# Helices on a greasy groove: a binder design workshop

## The starting design and how it sits

The target is an SRPBCC family protein from Hyphomicrobiales, possibly one domain of it. Proteins of this family typically enclose a hydrophobic pocket.

Target sequence: MLVLKSSVCVDASPQIVWEYLARVENVTHWVPAINKAWCEDNQSRGEGTVRHCKLDKFAIRETFIEWDEGRSFKYIATGAPMIKSASNRWSLEEINGQTLITSYAEIIVKGGVFGRLLEPMIFLATKYALPNALAPLKYYIETGKAFEGDAKDLPLAAAFC

The binder is a 64-residue miniprotein with three helices.

Starting binder sequence: DDDDDEFFSFFRALIKFFRKLKEYIENDDDGDDDKNYAYYIAQDSDDDDVKFVAKLLLYLYMAV

Modelled complex:
């Protein structure tokens, strides 16, 4: 099982941060790889929400299985190539008037033993290729706008408050 | 079988991704190691396998 954990400090109250995250199709504003996101049955928040994300070569279906309003949510994702199962939890913590956003992902790669061999390679690839991964999210929440420049040019976002 | 072929294809794509990542890091003139090279690779690489890996990593880290 691959575990990916990251965090970012955002200069806004948890109430403001939650309003950006809780409408879950907003994910397109900070994840440029997602071309389109939509929700089934016009439900865009709360437990039981189903979000679809379309990328260039594949599509993802995400089911929100836990929802603690104003504090956290968790979803299970299916449809990604090479991925047997994945879950992700996003959580907010107030620290000194700022908000720490934490992402905790658990990923199982397909192929049994062969999939287990890929897990450390994927971990290292994310570590070296995505050291500032949540900077677009920080920008989106602090400005109200998706970053329109090259995302690699965003300043380093502090991982802790 | 088909799972084995998918594994080796993805493994080769990962190796190509690491080679491209090494190029971006070594050619970075401002010496800043904190850049999100996966975004750059996803946008600018000519190799479909490398772009595919970059986009999968972006999804896994941020949306899964």
């Amino acid at each position: 099982m691959l575990v990916l954990k990251s965090s970012v400090c955002v200069d806004a109250s948890p109430q403001i941060v939650w309003e950006y995250l809780a409408r879950v199709e907003n994910v397109t504003h900070w994840v440029p790889a997602i071309n389109k996101a939509w929700c089934e049955d016009n439900q865009s928040r709360g437990e039981g929400t189903v979000r679809h994300c379309k990328l260039d070569k594949f599509a993802i279906r995400e089911t929100f299985i836990e929802w603690d309003e104003g504090r956290s949510f968790k979803y299970i994702a299916t449809g990604a190539p090479m991925i047997k199962s994945a879950s992700n939890r996003w959580s907010l913590e107030e620290i000194n008037g700022q908000t720490l956003i934490t992402s905790y992902a658990e990923i199982i790669v397909k192929g049994g033993v062969f999939g287990r061999l890929l897990e450390p390679m994927i971990f290292l690839a994310t570590k070296y290729a995505l050291p500032n991964a949540l900077a677009p999210l920080k920008y989106y929440i602090e400005t109200g706008k998706a970053f329109e420049g090259d995302a690699k040019d965003l300043p380093l976002a502090a991982a802790f408050c | 079988d088909d799972d084995d072929d998918e594994f080796f294809s993805f493994f080769r794509a990962l190796i190509k991704f690491f080679r491209k990542l090494k190029e971006y890091i070594e050619n970075d003139d401002d010496g800043d190691d904190d850049k999100n090279y996966a975004y750059y690779i996803a946008q600018d690489s000519d190799d479909d396998d490398v772009k595919f890996v970059a986009k999968l990593l972006l999804y896994l880290y941020m949306a899964v």

Every structure and outcome here is computed by a prediction model; none has been checked by experiment.

In the starting model, binder helix 1 lays F7, F10, F11, L14, F17, F18 and L21 along the target's long helix, from F114 to A129. A loop brings binder D34 and N36 to target L156, L130 and N132. Helix 2 follows, with Y37 and A38 pairing backbone to backbone with target A129. Helix 3 crosses target loops and strands: binder K55 forms a salt bridge with target D56, Y59 hydrogen-bonds to target E62, and Y61 reaches target L4, S6, T126, L130 and A133. The chain ends near target Y75 and N88.

In each trial, edits are made to the reference, the best design so far. The starting design is the first reference.

## Helix 1 and helix 3 across the groove

### Trial 1

Problem: If E6Q, L14I and L58→R went into the binder together, would the complex with the target be more or less stable? The first two sit on helix 1, the third on helix 3.

Solution: Much less stable, by prediction, so the reference stays. Binder Q6 nearly loses E6's contact with target M82, while I14 still meets M121. R58 still lies against target A33 and L130, as L58 did. A likely problem is the charge that R58 brings to a mostly nonpolar spot, but the three edits are not separated.

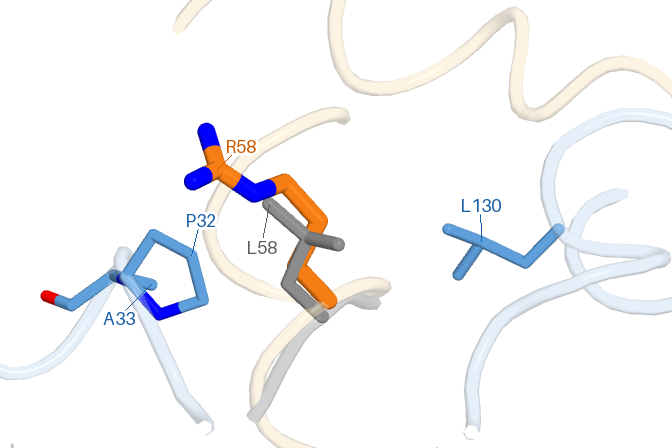
Close-up of L58→R beside target P32, A33 and L130, with the old side chain gray, the new one orange and the target's residues blue. The close-ups each come from a single predicted structure, whose polar contacts are dashed; some don't hold up in repeat predictions, and the text doesn't count them.

### Trial 2

Problem: True or false: compared with the reference, F10→L, on helix 1, changes binding to the target very little.

Solution: False; predicted binding deteriorates, and F10 stays. The phenylalanine touches target M82, L118 and I122; the leucine keeps the first two and loses I122. Leucine is smaller and lacks the aromatic ring, so it probably fills this greasy site less fully. Some helix 3 contacts with target K57, A33 and F58 also disappear.

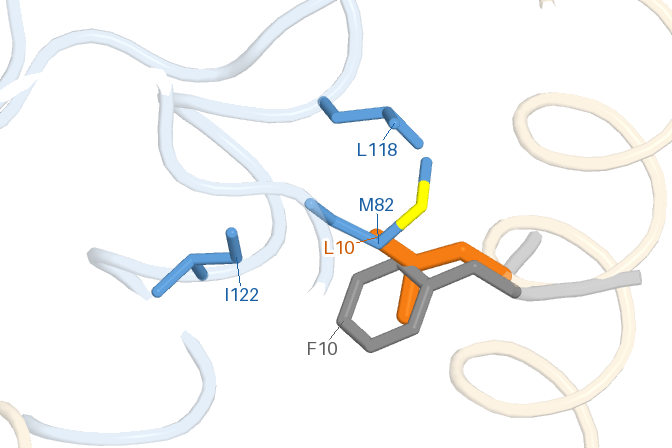
Close-up of F10→L with target M82, L118 and I122.

## The loop and the start of helix 2

### Trial 3

Problem: What is the likely effect of N36→S, in the loop before helix 2?

Solution: Likely a loss in binding, so N36 is kept. The N36 side chain hydrogen-bonds to the target backbone at N132 and A133 and rests against L130 and N132. S36 keeps the hydrogen bonds and the L130 contact but no longer covers N132. The shorter side chain presumably leaves this patch less well filled.

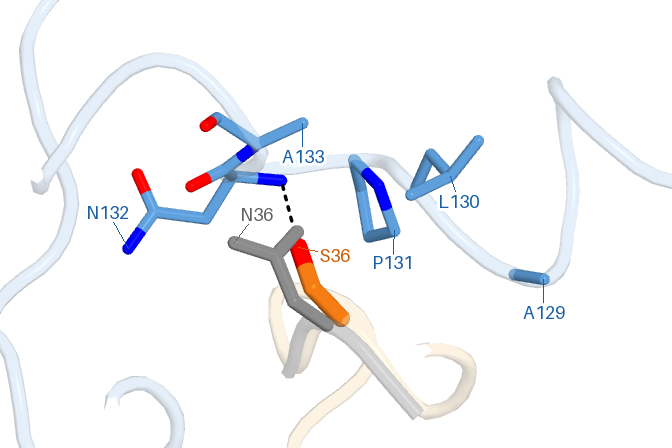
Close-up of N36→S with target A129, L130, P131, N132 and A133.

### Trial 4

Problem: Are K35→R, in the loop, and Y40→D, on helix 2, tolerated together without loss of affinity?

Solution: Yes, and predicted affinity even improves; R35 and D40 join the reference. K35 makes only marginal contacts, whereas R35 lies along target K152. Y40 used to cover that same lysine, and D40 now just grazes A151. An acidic residue may suit the neighborhood of a lysine better than a tyrosine does, though no salt bridge appears and the edits' shares are unknown.

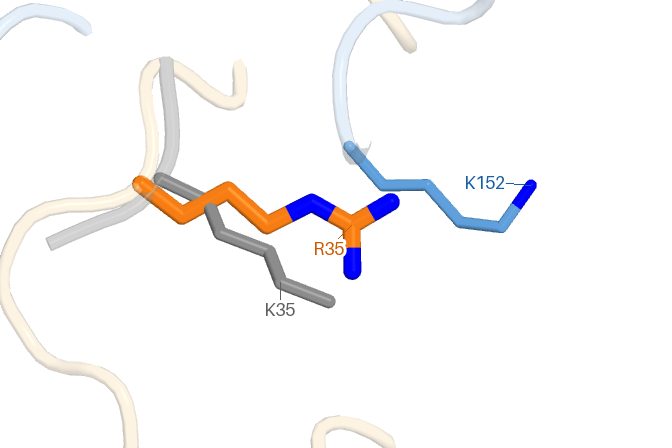
Close-up of K35→R with target K152.

### Trial 5

Problem: Would D4→E, N36→I and V64→T make the binder better? They fall at the start of helix 1, in the loop and at the chain's end.

Solution: Probably not; the prediction looks worse, and all three are dropped. E4 gains contact with target F114. I36 touches target L130 and P136 but gives up the hydrogen bond to the N132 backbone. T64 loses its contact with A86, while its backbone bonds to both Y75 and N88. A nonpolar side chain cannot replace N36's hydrogen bond, a plausible part of the loss, but the edits came together.

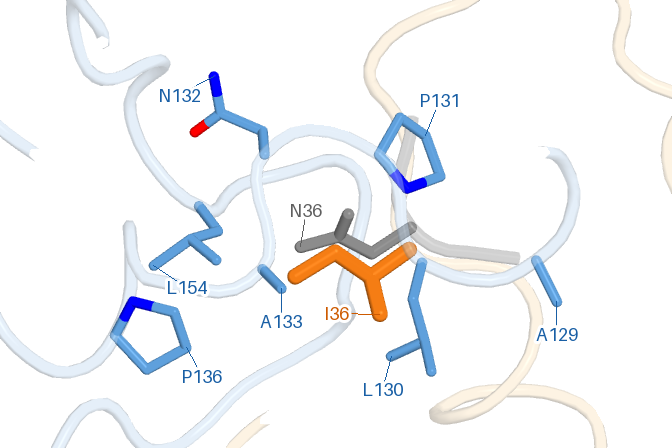
Close-up of N36→I with target A129, L130, P131, N132, A133, P136 and L154.

### Trial 6

Problem: If F18→L, on helix 1, went in with D34→I and N36→E, in the loop, would the complex be more or less stable?

Solution: Much less stable, according to the model; the reference is unchanged. L18 keeps target A125 but loses M121 and L124. I34 holds L156 and adds P131, and E36 retains all of N36's listed contacts, including the hydrogen bond to the N132 backbone. The smaller side chain at 18 may therefore contribute to the loss, though no single edit can be blamed.

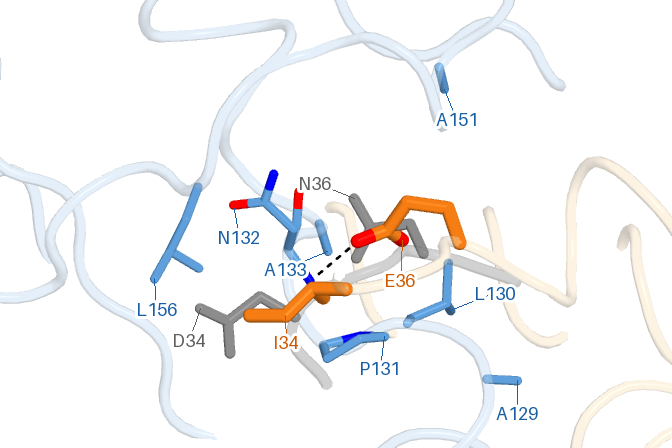
Close-up of N36→E and D34→I with target A129, L130, P131, N132, A133, A151 and L156.

## The middle of helix 1

### Trial 7

Problem: True or false: F17→W, on helix 1, together with D40→G, on helix 2, changes binding to the target very little.

Solution: False; predicted binding deteriorates strongly, and F17 and D40 remain. W17 touches target A125 and A129, just as F17 does. G40 only brushes D150 and K152, and binder Y39 even gains a hydrogen bond to the A133 backbone. The contacts do not explain so large a drop, and the two edits are not separated.

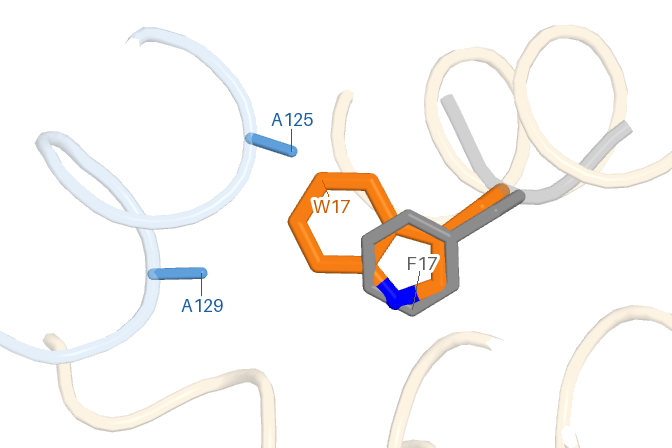
Close-up of F17→W with target A125 and A129.

### Trial 8

Problem: What is the likely effect of L14→F, at the center of helix 1?

Solution: Likely a loss in binding; L14 stays. F14 keeps target M121 and adds I122, but neighboring F10 shifts its contacts, losing L118 and I122 and gaining P81. The larger ring probably crowds its neighbor, so the gain at one position is paid for at another.

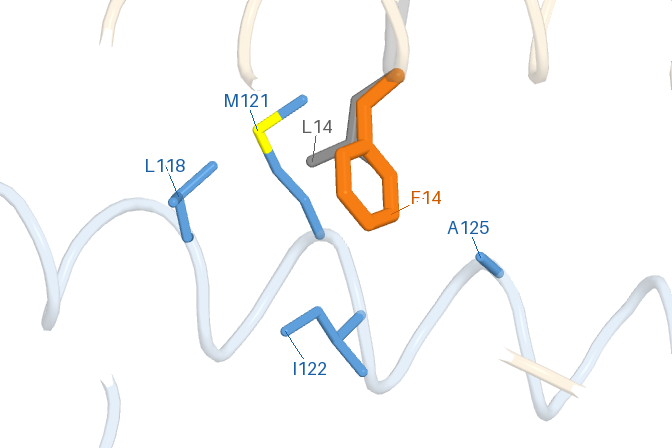
Close-up of L14→F with target L118, M121, I122 and A125.

### Trial 9

Problem: Is F17→H, one helical turn further along, tolerated without loss of affinity?

Solution: No, affinity is predicted to fall sharply, and F17 is retained. F17 lies against target A125 and A129; H17 loses the first and has only a faint contact with the second. Histidine is more polar and probably suits these two alanines poorly. A new hydrogen bond from N36 to the A133 backbone does not make up for it.

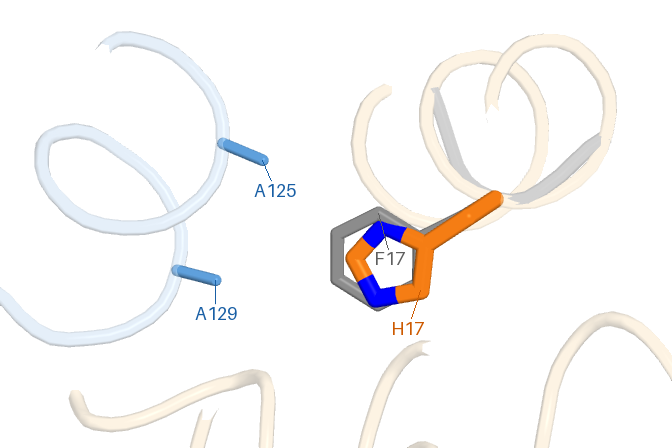
Close-up of F17→H with target A125 and A129.

## The loop, helix 3 and the chain's end

### Trial 10

Problem: Would D34→N, L58→I and V64→L make the binder better? They lie in the loop, on helix 3 and at the chain's end.

Solution: Probably, yes; the model favors the trio, and all three enter the reference. N34 still touches target L156, and I58 still covers A33 and L130. L64 keeps A86 and its backbone hydrogen bond to N88, and adds I107. The longer nonpolar side chain at 64 offers a likely reason, although the trio was not split.

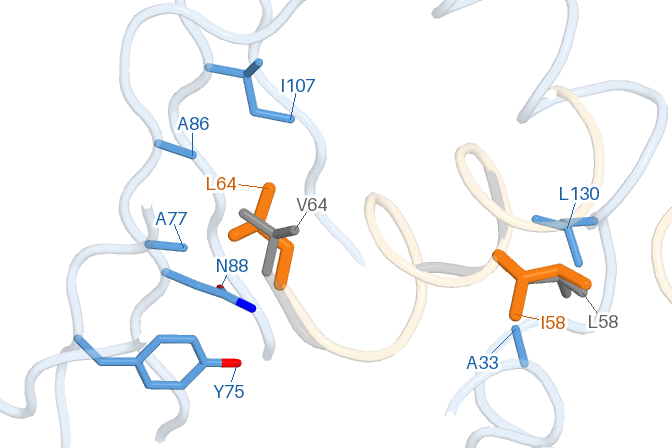
Close-up of V64→L and L58→I with target A33, Y75, A77, A86, N88, I107 and L130.

### Trial 11

Problem: If F11→L, on helix 1, A38→L, on helix 2, and L64→A, at the chain's end, went in, would the complex be more or less stable?

Solution: Less stable, by prediction, so the reference holds. L11 still meets target M121, and L38 keeps its backbone pairing with A129 and its contact with L130. A64 loses the firm contacts with A86 and I107 and the hydrogen bond to N88. Alanine is probably too small to cover this nonpolar patch, but three edits share the result.

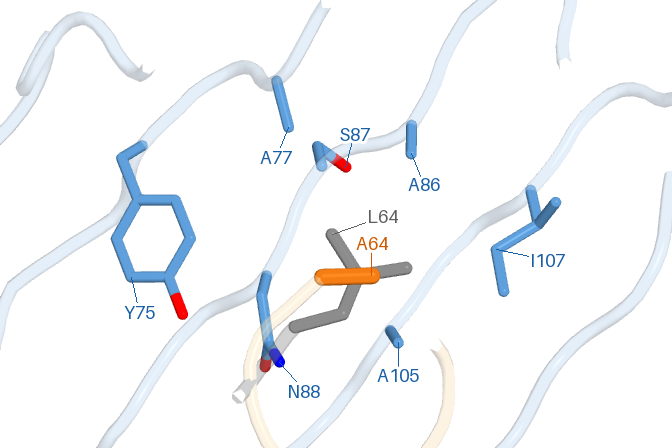
Close-up of L64→A with target Y75, A77, A86, S87, N88, A105 and I107.

## Helix 1 and helix 3, revisited

### Trial 12

Problem: True or false: in the updated reference, L14→F changes binding to the target very little.

Solution: False; binding is again predicted to deteriorate, and L14 stays. As before, F14 adds target I122 to M121, while F10 trades L118 and I122 for P81. The same crowding is the likely reason, and the changes elsewhere in the reference do not relieve it.

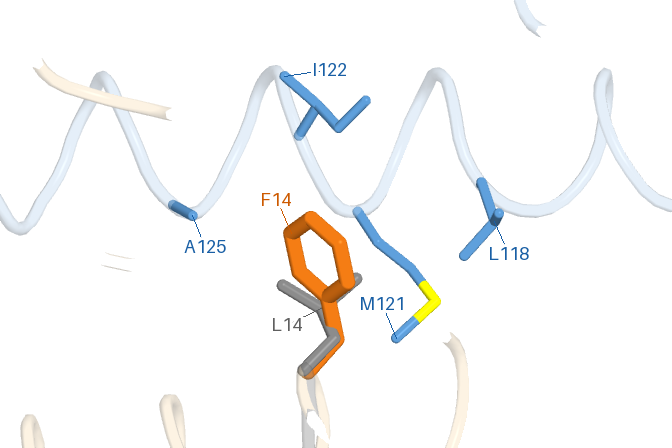
Close-up of L14→F in the updated reference, with target L118, M121, I122 and A125.

### Trial 13

Problem: What is the likely effect of L14→F combined with Y61→H, on helix 3?

Solution: Likely a loss in binding, and neither edit is kept. F14 behaves much as it does alone, and F10 again loses I122. H61 keeps target L4, T126, L130 and A133 and exchanges its contact with S6 for a hydrogen bond. Since L14→F alone is also predicted to be worse, this trial says little about H61.

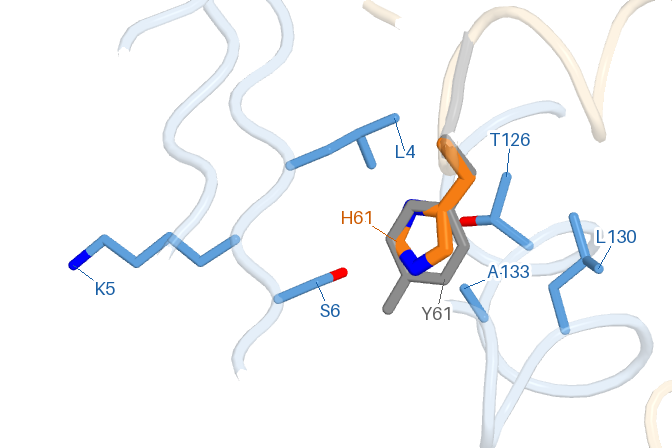
Close-up of Y61→H with target L4, K5, S6, T126, L130 and A133.

### Trial 14

Problem: Are R19→I, on helix 1, and Y61→F, on helix 3, tolerated without loss of affinity?

Solution: Yes, tolerated with predicted affinity about unchanged; the reference is not replaced. Position 19 has no steady target contact with either residue. F61 touches the same five target residues as Y61: L4, S6, T126, L130 and A133. The aromatic ring probably does most of the work here, with little need for the hydroxyl.

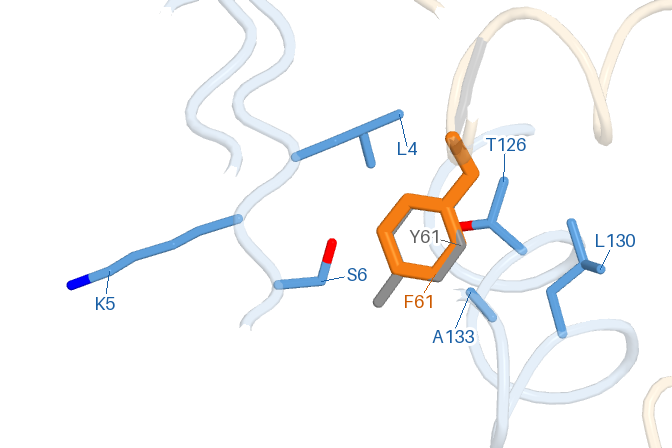
Close-up of Y61→F with target L4, K5, S6, T126, L130 and A133.

## Helix 2 and its neighbors

### Trial 15

Problem: Would Y39→V, on helix 2, make the binder better?

Solution: Probably, yes; predicted binding improves, and V39 joins the reference. Y39 touches target P32, L130, P136 and A151, while V39 keeps only P32. Yet binder M62 now reaches P32 and L130, and N36 gains a hydrogen bond to the A133 backbone. The smaller side chain probably leaves room for its neighbors to settle against the target.

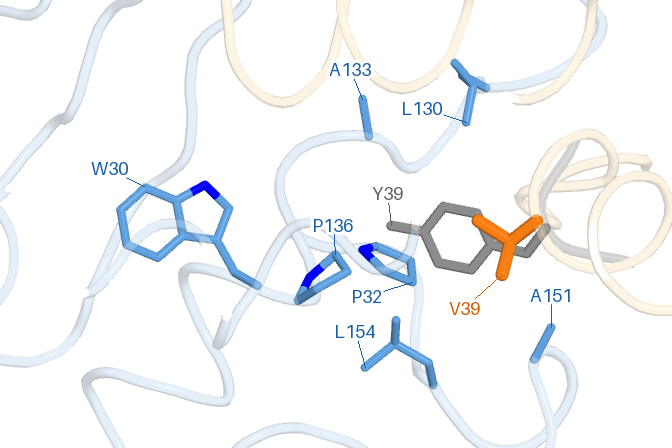
Close-up of Y39→V with target W30, P32, L130, A133, P136, A151 and L154.

### Trial 16

Problem: If F18→M, on helix 1, went in with F52→L and Y61→H, on helix 3, would the complex be more or less stable?

Solution: About equally stable, by prediction, so the reference stands. M18 loses target M121 and L124, L52 loses K57, and H61 loses L4, S6 and the hydrogen bond to K127. Against that, E6 gains a salt bridge with K110, and L64 touches A105. These gains may offset the losses, but the contacts cannot settle it.

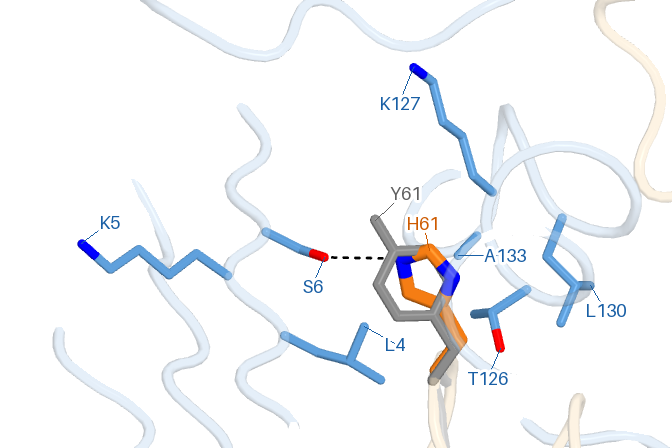
Close-up of Y61→H with target L4, K5, S6, T126, K127, L130 and A133.

## The best design

The best design is the reference from trial 15. It carries D34→N, K35→R, Y39→V, Y40→D, L58→I and V64→L, and is predicted to bind far better than the start.

Final binder sequence: DDDDDEFFSFFRALIKFFRKLKEYIENDDDGDDNRNYAVDIAQDSDDDDVKFVAKLLIYLYMAL

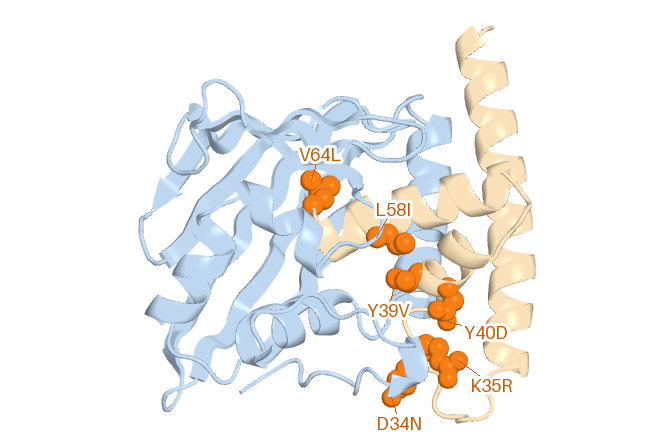
The whole final complex, target pale blue and binder pale orange, with the side chains that differ from the start as orange spheres.

## What this target wants from a binder

The predictions favor a nonpolar helix 1 along the target's 114–129 helix, with each side chain sized to its place. Position 10 favors phenylalanine over leucine, and position 14 favors leucine over phenylalanine. Keep phenylalanine at 17: histidine alone is predicted to be much worse, and tryptophan fails in a pair. Position 18 is less certain, since leucine and methionine appear only in mixed trials with different outcomes.

In the loop, asparagine at 36 is the safest choice, combining contact with target L130 and N132 with hydrogen bonds to the target backbone. Serine alone is worse, and isoleucine and glutamate appear only in losing combinations. Near target K152, arginine at 35 with aspartate at 40 is favored as a pair.

On helix 2, a small valine at 39 is preferred to tyrosine, even with fewer contacts of its own. On helix 3, position 58 faces target A33 and L130 and seems to want a nonpolar side chain; arginine there is suspect, though untested alone. Position 61 accepts phenylalanine in place of tyrosine, while histidine remains unresolved. At 64, leucine belongs to a winning trio, and threonine and alanine to losing ones, which hints at a medium-sized nonpolar side chain.

Avoid, then, polar or charged groups against the greasy surface, oversized rings that displace neighbors, and judging an edit by its contact count alone.